An arginine in a surface loop of the ribonuclease P protein component from Carboxydothermus hydrogenoformans marks the site considered here. Two loops of a 123-residue nanobody meet at this arginine, and the interface spreads from there across the target's strands to the neighboring helices. All structures and binding outcomes below come from a model, and none has been measured.

Target sequence: MNKCRFLSKNEEYRNIYQNGRSIASRYFVVYYLKNEDEKKLPSFGISVSKKIGKAVVRNRLRRRLKEALKRLCFEFLPGYDYVIIPRLSFKNDEFSVILEQLLYIIKLMKRSIDNA

Starting nanobody: EVQLVESGGRLVRTGGSLRLSCAASGFTFDDYVMGWFRQAPGKEREVVAAILWDASFATHASFVKGRFTISRDNAKNTVYLQMNSLKPEDTAVYYCAALYSGIIGNPEDYDYWGQGTQVTVSS

Predicted structure:
Amino acid sequence: MNKCRFLSKNEEYRNIYQNGRSIASRYFVVYYLKNEDEKKLPSFGISVSKKIGKAVVRNRLRRRLKEALKRLCFEFLPGYDYVIIPRLSFKNDEFSVILEQLLYIIKLMKRSIDNA
Amino acid sequence: EVQLVESGGRLVRTGGSLRLSCAASGFTFDDYVMGWFRQAPGKEREVVAAILWDASFATHASFVKGRFTISRDNAKNTVYLQMNSLKPEDTAVYYCAALYSGIIGNPEDYDYWGQGTQVTVSS
Repeated sequence: MNKCRFLSKNEEYRNIYQNGRSIASRYFVVYYLKNEDEKKLPSFGISVSKKIGKAVVRNRLRRRLKEALKRLCFEFLPGYDYVIIPRLSFKNDEFSVILEQLLYIIKLMKRSIDNA
Repeated sequence: EVQLVESGGRLVRTGGSLRLSCAASGFTFDDYVMGWFRQAPGKEREVVAAILWDASFATHASFVKGRFTISRDNAKNTVYLQMNSLKPEDTAVYYCAALYSGIIGNPEDYDYWGQGTQVTVSS
């Protein structure tokens, strides 16, 4: 049974924003920051802008993102902390689309890390 | 036709301040990450700062640590770079750029570029 951690403190989010790298895709921006333990399971934060919609819409998107991140936990690189930010133009919260776009970001992130 | 037009670059003394502007047209500004890059003679173009489409998050390069601030005004389709405590090492051509998808710090991923504005910082 695998459980990725979800960030709970504003300080954790701020640290990733200030010190991490970032990638934009069609539907998401992801910040990522290497932590000290290369074998630690990924940790995830989710930040949904109030401009995306009403609270019901935002909470549904958060729930779907959490489920997708749990599903893709081992596809993300261990030893990194992440914040996932949906773009304002993202209107399709179908689960398969979320999975597809997160997998694309993982591919881009791996290329970014390999080229650094 | 897409245009990014930088302005505000000039000669300033060490310790001085300067505000760069970039006026954008011809694309849906609110859908793009906006970035400032700089290129000194003989060096590669490097990211200075980037800001998300709704200004909710901004990233700054470590070498500008607390001295530069990126901002955007979506009503005016304009992105800004406030530059404080300028050093001779900041001398470069500064470029405005727009990114829809890609690595935010990688200039090769940016879709549109301005022509640049020269900033020169004298001793």

Residues are numbered sequentially along each chain, not by an antibody scheme. At the start, the backbones of binder D31 (CDR1) and Y100 (CDR3) hydrogen-bond to that arginine, target R87. Binder G102 and I104 in CDR3 pair backbone to backbone with target strand residues A24 and S22. In CDR2, binder L52, W53 and F57 cover a largely hydrophobic patch that includes target Y17, V29, I85 and L88. Each mutant is made from, and compared with, the working design, meaning the best one so far.

## Mutant 1

What does Y32Q+T59Y do to the starting nanobody?

The pair is predicted to be deleterious. Binder Y32 in CDR1 only grazes target R87, while T59 in CDR2 hydrogen-bonds to target Y31. The mutant cannot be placed reliably on the target. A tyrosine may be too large to take over the threonine's role, but either substitution could be responsible.

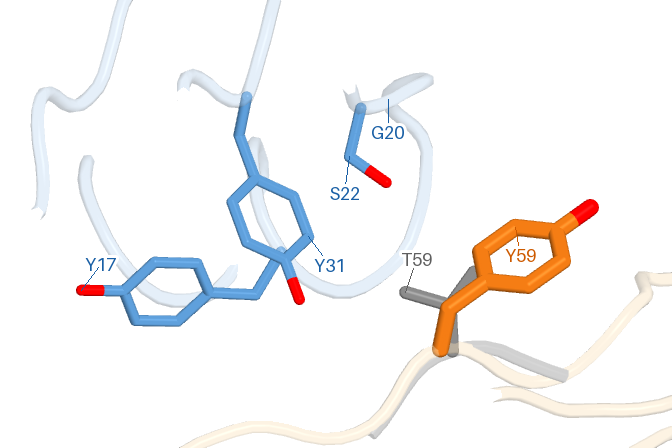
T59Y is shown with the old side chain in gray, the new one in orange, and target Y17, G20, S22 and Y31 in blue. These views use one predicted model apiece and draw its polar contacts as dashes; the description keeps to bonds found in a majority of the models.

## Mutant 2

How does CDR3 respond to Y100W+I104Q?

This mutant is predicted to be damaging, and its binding geometry is uncertain. Binder Y100 bonds to target R87 through its backbone, and I104 rests against target S22, I23 and A24. Polar glutamine may cover that strand less well, though its effect cannot be separated from the tryptophan's.

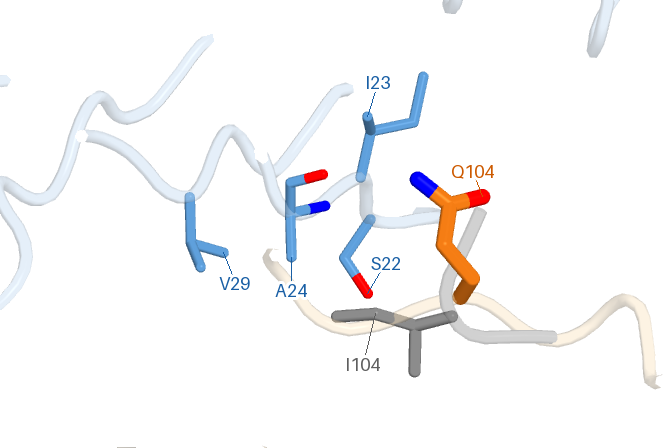
I104Q is overlaid on the earlier design's pose, beside target S22, I23, A24 and V29.

## Mutant 3

What follows from T59S+I104P?

A deleterious effect is predicted, with no dependable model of the complex. Serine keeps a hydroxyl like the one binder T59 offers target Y31. Proline has no backbone NH, so it could disturb the pairing of binder I104 with target S22, although neither change is tested alone.

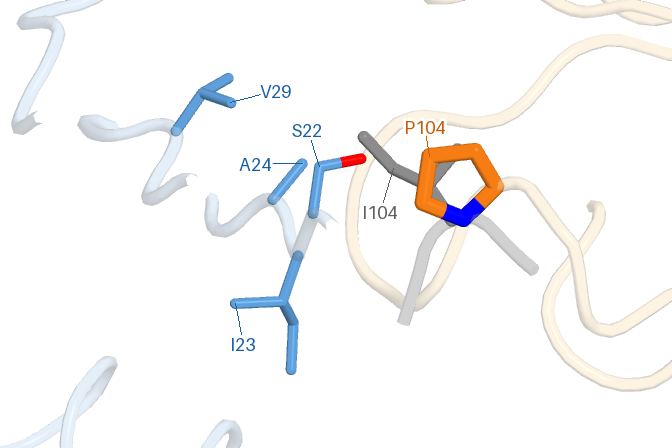
I104P appears with target S22, I23, A24 and V29.

## Mutant 4

What is the effect of G105D in CDR3?

It is predicted to be beneficial. Binder G105 has no lasting contact with the target, whereas the aspartate forms a salt bridge with target R21. The gain probably comes from adding a charge pair just beside the paired backbones. G105D joins the working design.

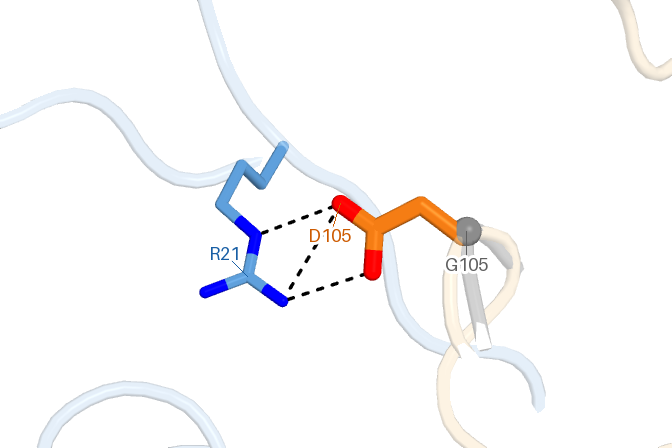
G105D is drawn with target R21.

## Mutant 5

How does the design fare with two new aromatic rings, G102Y+I104W?

They are predicted to be severely damaging, and no trustworthy pose emerges. Both binder positions make backbone hydrogen bonds to the target strand, at A24 and S22. Bulky rings may hold the two backbones apart, but this pair does not show which position matters more.

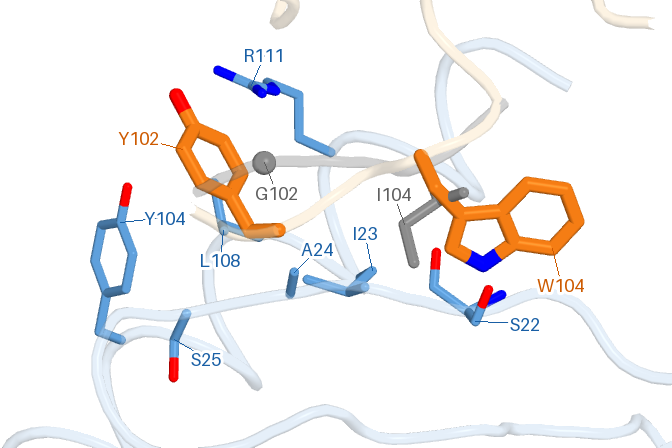
G102Y+I104W is superimposed on the earlier design's pose, near target S22, I23, A24, Y104 and L108.

## Mutant 6

What happens with G102F alone?

This substitution is predicted to be strongly deleterious. Binder G102 bonds to the backbone of target A24, and with phenylalanine there the nanobody has no clear placement. Glycine's lack of a side chain probably permits the close approach that the pairing needs.

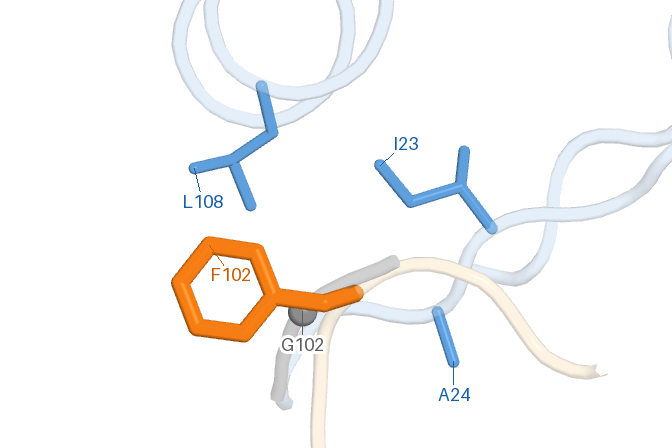
G102F is shown among target I23, A24 and L108.

## Mutant 7

Where does Y100W+G102I lead?

The result is predicted to be highly damaging. The model cannot settle on a complex, so the fate of the backbone bonds to target R87 and A24 is unknown. Branched isoleucine could crowd the strand, and the tryptophan may add a cost of its own.

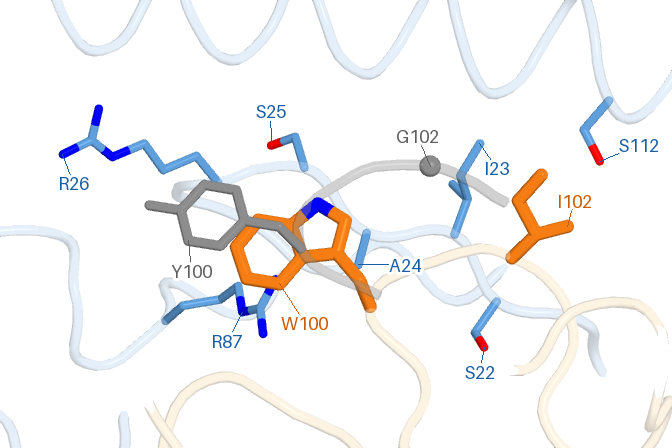
Y100W+G102I appears with target residues including I23, A24, R26 and R87.

## Mutant 8

How do the smaller changes Y100F+G102A compare with the working design?

They are predicted to be strongly deleterious, again without a reliable pose. Phenylalanine keeps the ring of binder Y100, which lies against target R26, and alanine adds just a methyl group near target A24. Even that may be too much at binder position 102, though the lost tyrosine hydroxyl could contribute.

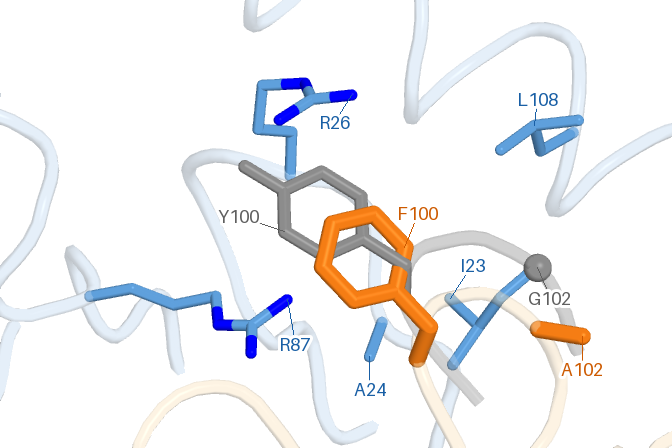
Y100F+G102A is drawn with target I23, A24, R26, R87 and L108.

## Mutant 9

What comes of changing CDR2 and CDR3 together with W53I+S101T?

The combination is predicted to be advantageous, and both substitutions are carried forward. Binder W53 contacts target V29, R87 and L88, of which isoleucine keeps only L88. Binder T101 gives up the serine's hydrogen bond to the target A24 backbone, stays against target S25 and adds R26. Binder I104 also loses touch with target I23. Threonine's extra methyl group may help, but so many losses leave the gain poorly explained.

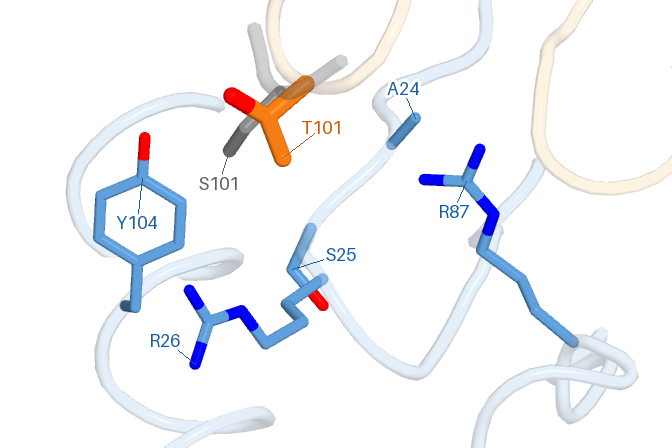
S101T is shown with target A24, S25, R26, R87 and Y104.

## Mutant 10

What does D105Y do opposite target R21?

It is predicted to be very damaging. The tyrosine lies against the arginine but cannot replace the aspartate's salt bridge, and binder T59 loses its hydrogen bond to target Y31. This suggests that the position needs a polar interaction, for which contact by a bulky ring is a poor exchange.

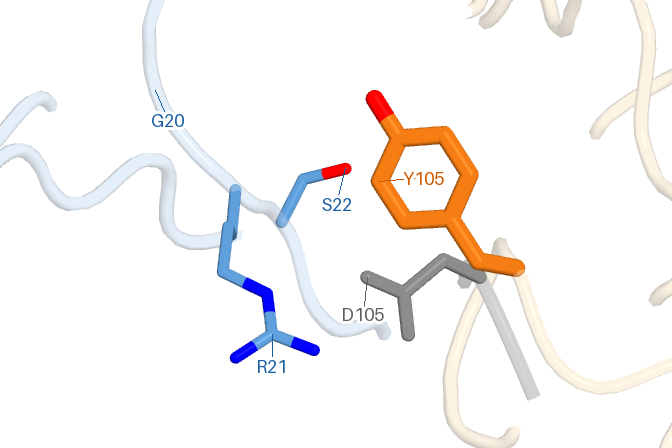
D105Y appears beside target G20, R21 and S22.

## Mutant 11

How does Y32G+G102K turn out?

A strongly deleterious effect is predicted, and the bound arrangement is unresolved. Y32G removes a ring that merely brushes target R87. G102K puts a long, charged side chain where the binder backbone meets target A24, which seems the likelier cause given the result for G102F.

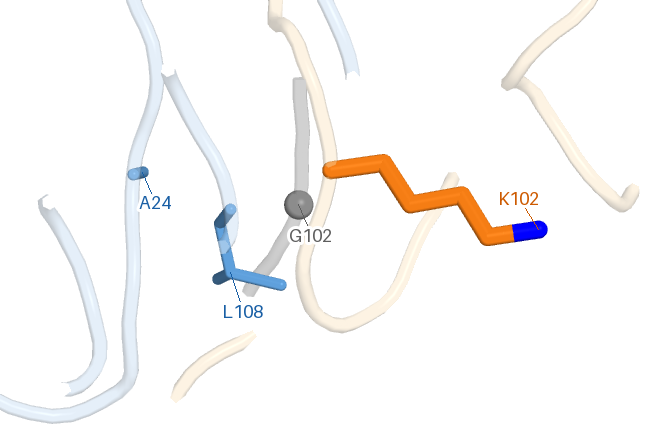
G102K is drawn with target A24 and L108.

## Mutant 12

What is the outcome of D54S+A58N in CDR2?

The pair is predicted to be neutral and is not kept. Binder D54 hydrogen-bonds to target S49, which the serine hardly reaches. Binder position 58 skims target Y17 and Y31 with either side chain, and binder L52 loses contact with target I85. The bond to S49 therefore seems to contribute little.

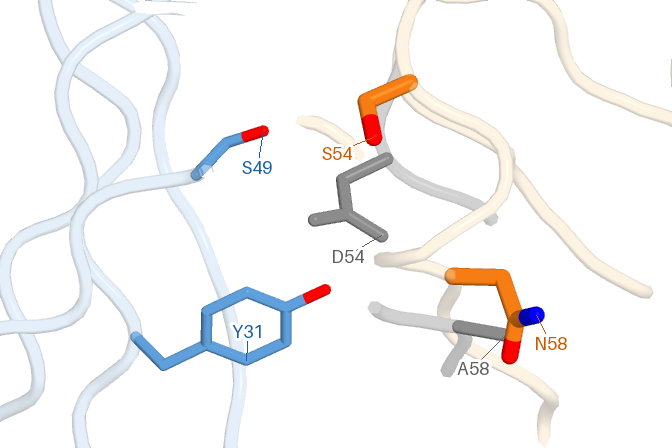
D54S+A58N is shown with target Y31 and S49.

## Mutant 13

What happens when I53W+S56G restores the original tryptophan and adds a glycine?

This mutant is predicted to be beneficial and becomes the working design. Binder I53 reaches only target L88, while the tryptophan spreads over V29, I85, P86, R87 and L88. Binder Y100 also gains packing against target R87. The broad ring plausibly suits this mostly nonpolar patch. Binder position 56 has no steady contact before or after, but glycine may share the credit by letting the loop adjust.

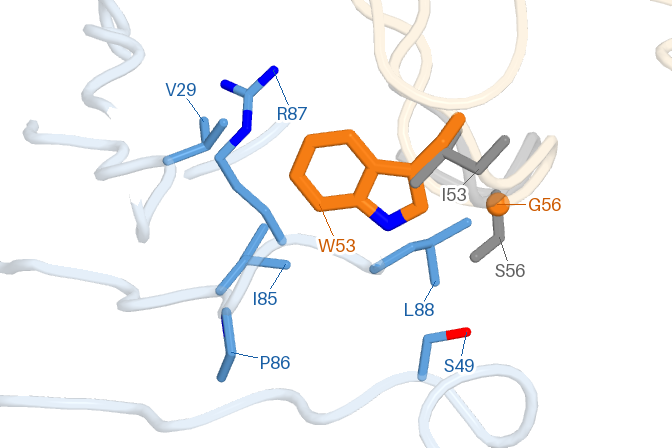
I53W+S56G appears with target V29, S49, I85, P86, R87 and L88.

## Mutant 14

How does T101L+D105Q affect the design?

It is predicted to be tolerated, with no clear gain, so the working design stands. Leucine rests on target S25 as threonine does. Glutamine trades the salt bridge for packing against target R21 and hydrogen bonds to target S22, including its backbone, while binder I104 loses contact with target A24. The new polar bonds may compensate for the missing charge.

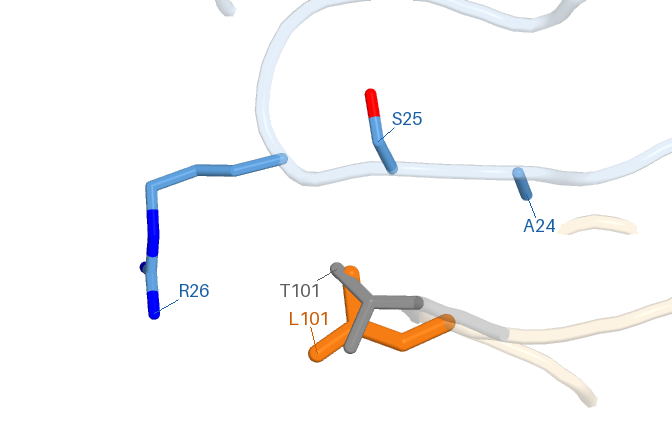
T101L is drawn beside target A24, S25 and R26.

## Mutant 15

What should be expected of D54A+G102Y?

The pair is predicted to be severely deleterious and yields no convincing complex. Alanine cannot make the side-chain hydrogen bond to target S49, but mutant 12 loses that bond without evident cost. Suspicion thus falls mainly on the tyrosine replacing the glycine opposite target A24.

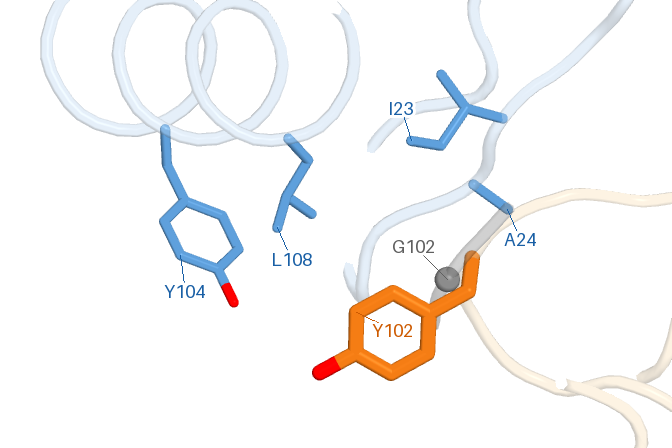
G102Y is shown among target I23, A24, Y104 and L108.

## Mutant 16

What does N106S do in CDR3?

It is predicted to be neutral and is not adopted here. Neither asparagine nor serine holds a contact with the target, so exchanging one small polar side chain for another presumably leaves the interface much as it is.

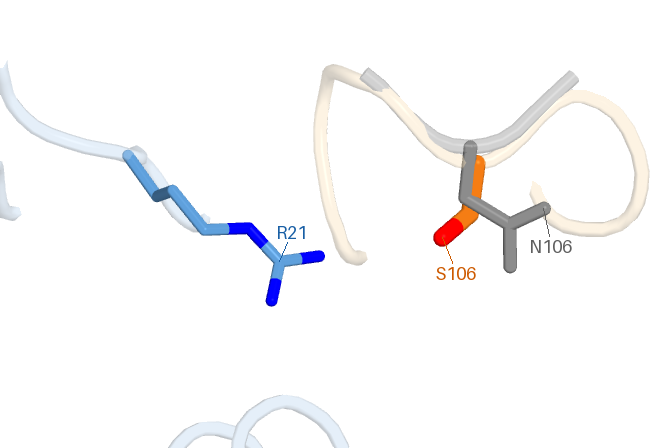
N106S appears with target R21.

## Mutant 17

How does the combination A55P+N106S fare?

An advantageous effect is predicted, and both substitutions enter the working design. Neither position engages the target steadily, before or after, and binder W53 loses contact with target I85, so the contacts do not explain the gain. Since N106S alone is predicted to be neutral, A55P is the likely source, perhaps because proline stiffens CDR2 in a suitable shape.

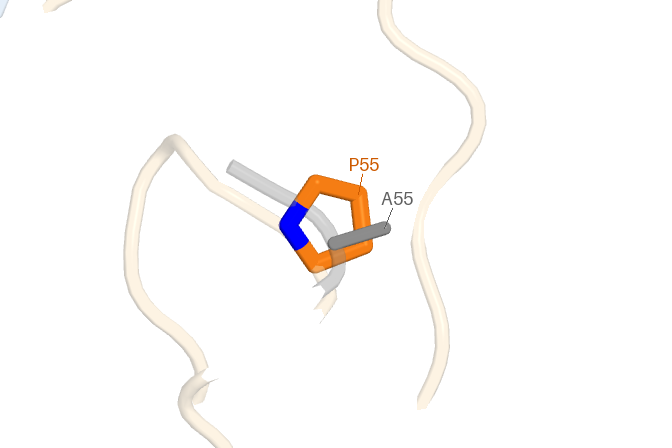
A55P is shown with no target residue near enough to draw.

## Mutant 18

What is the effect of a proline in CDR3, T101P?

It is predicted to be highly damaging. Binder T101 sits against target S25, between two residues that bond to the target through their backbones, and the mutant has no well-defined pose. Proline removes an NH and restricts the chain, which may pull those neighbors out of position.

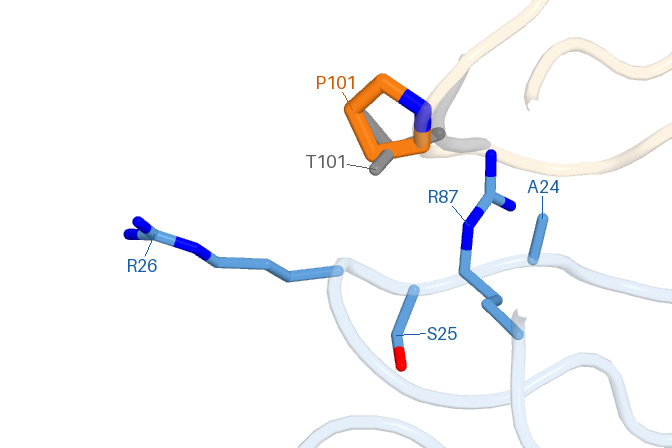
T101P is drawn with target A24, S25, R26 and R87.

## Mutant 19

How does CDR2 take L52N+F57W?

These substitutions are predicted to be strongly deleterious. Binder L52 packs against target V29, Y31 and I85, which asparagine scarcely meets. Binder W57 keeps the phenylalanine's contacts with target Y17 and I85, exchanges S47 for Y31 and S49, and adds hydrogen bonds to Y17 and Y31. Binder I104 also regains target I23. Losing leucine's hydrophobic cover may outweigh these additions, although the larger ring could itself be at fault.

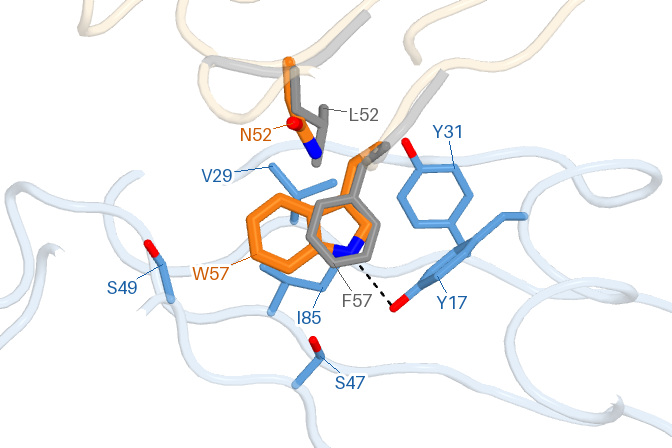
L52N+F57W appears with target Y17, V29, Y31, S47, S49 and I85.

## The final design

The best design overall is mutant 17, which carries A55P+S56G+S101T+G105D+N106S relative to the start. It is predicted to be a far better binder than the starting nanobody, and its interface is modelled with confidence.

Final sequence: EVQLVESGGRLVRTGGSLRLSCAASGFTFDDYVMGWFRQAPGKEREVVAAILWDPGFATHASFVKGRFTISRDNAKNTVYLQMNSLKPEDTAVYYCAALYTGIIDSPEDYDYWGQGTQVTVSS

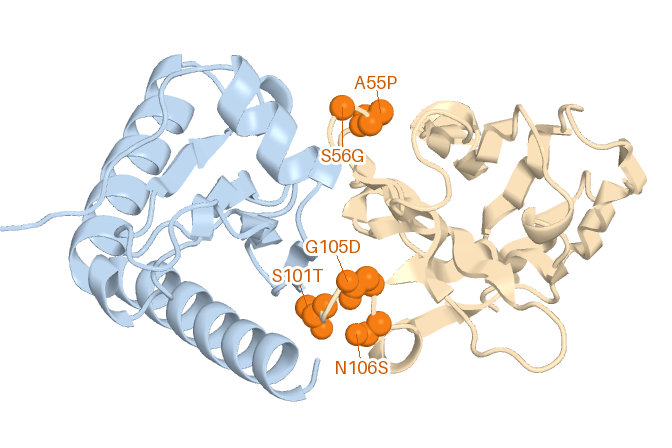
The whole final complex is shown with the target in pale blue, the binder in pale orange and the side chains that differ from the start as orange spheres.

The predictions favor a CDR3 that lies closely along the target strand, with binder G102 and I104 bonded to the backbones of target A24 and S22. Glycine is the clear preference at position 102. Isoleucine remains the choice at binder 104, though its replacements are tested only in pairs, and binder I103, never varied, contacts target I23 and S112. Binder position 101 accepts threonine, and apparently leucine, against target S25. Position 105 favors aspartate opposite target R21, with hydrogen-bonding glutamine a possible alternative. The backbones of binder D31 and Y100 hold target R87.

In CDR2, the favored design offers hydrophobic cover: L52 on target V29, Y31 and I85, W53 on target V29, R87 and L88, and F57 on target Y17, S47 and I85. Binder T59 adds a hydrogen bond, now to the backbone of target Y17, while P55 and G56 may help by shaping the loop.

The predictions argue against any side chain at binder position 102, proline at 101 and tyrosine at 105. Less certainly, they also argue against proline at 104 and a polar replacement for L52, even when accompanied by new hydrogen bonds nearby.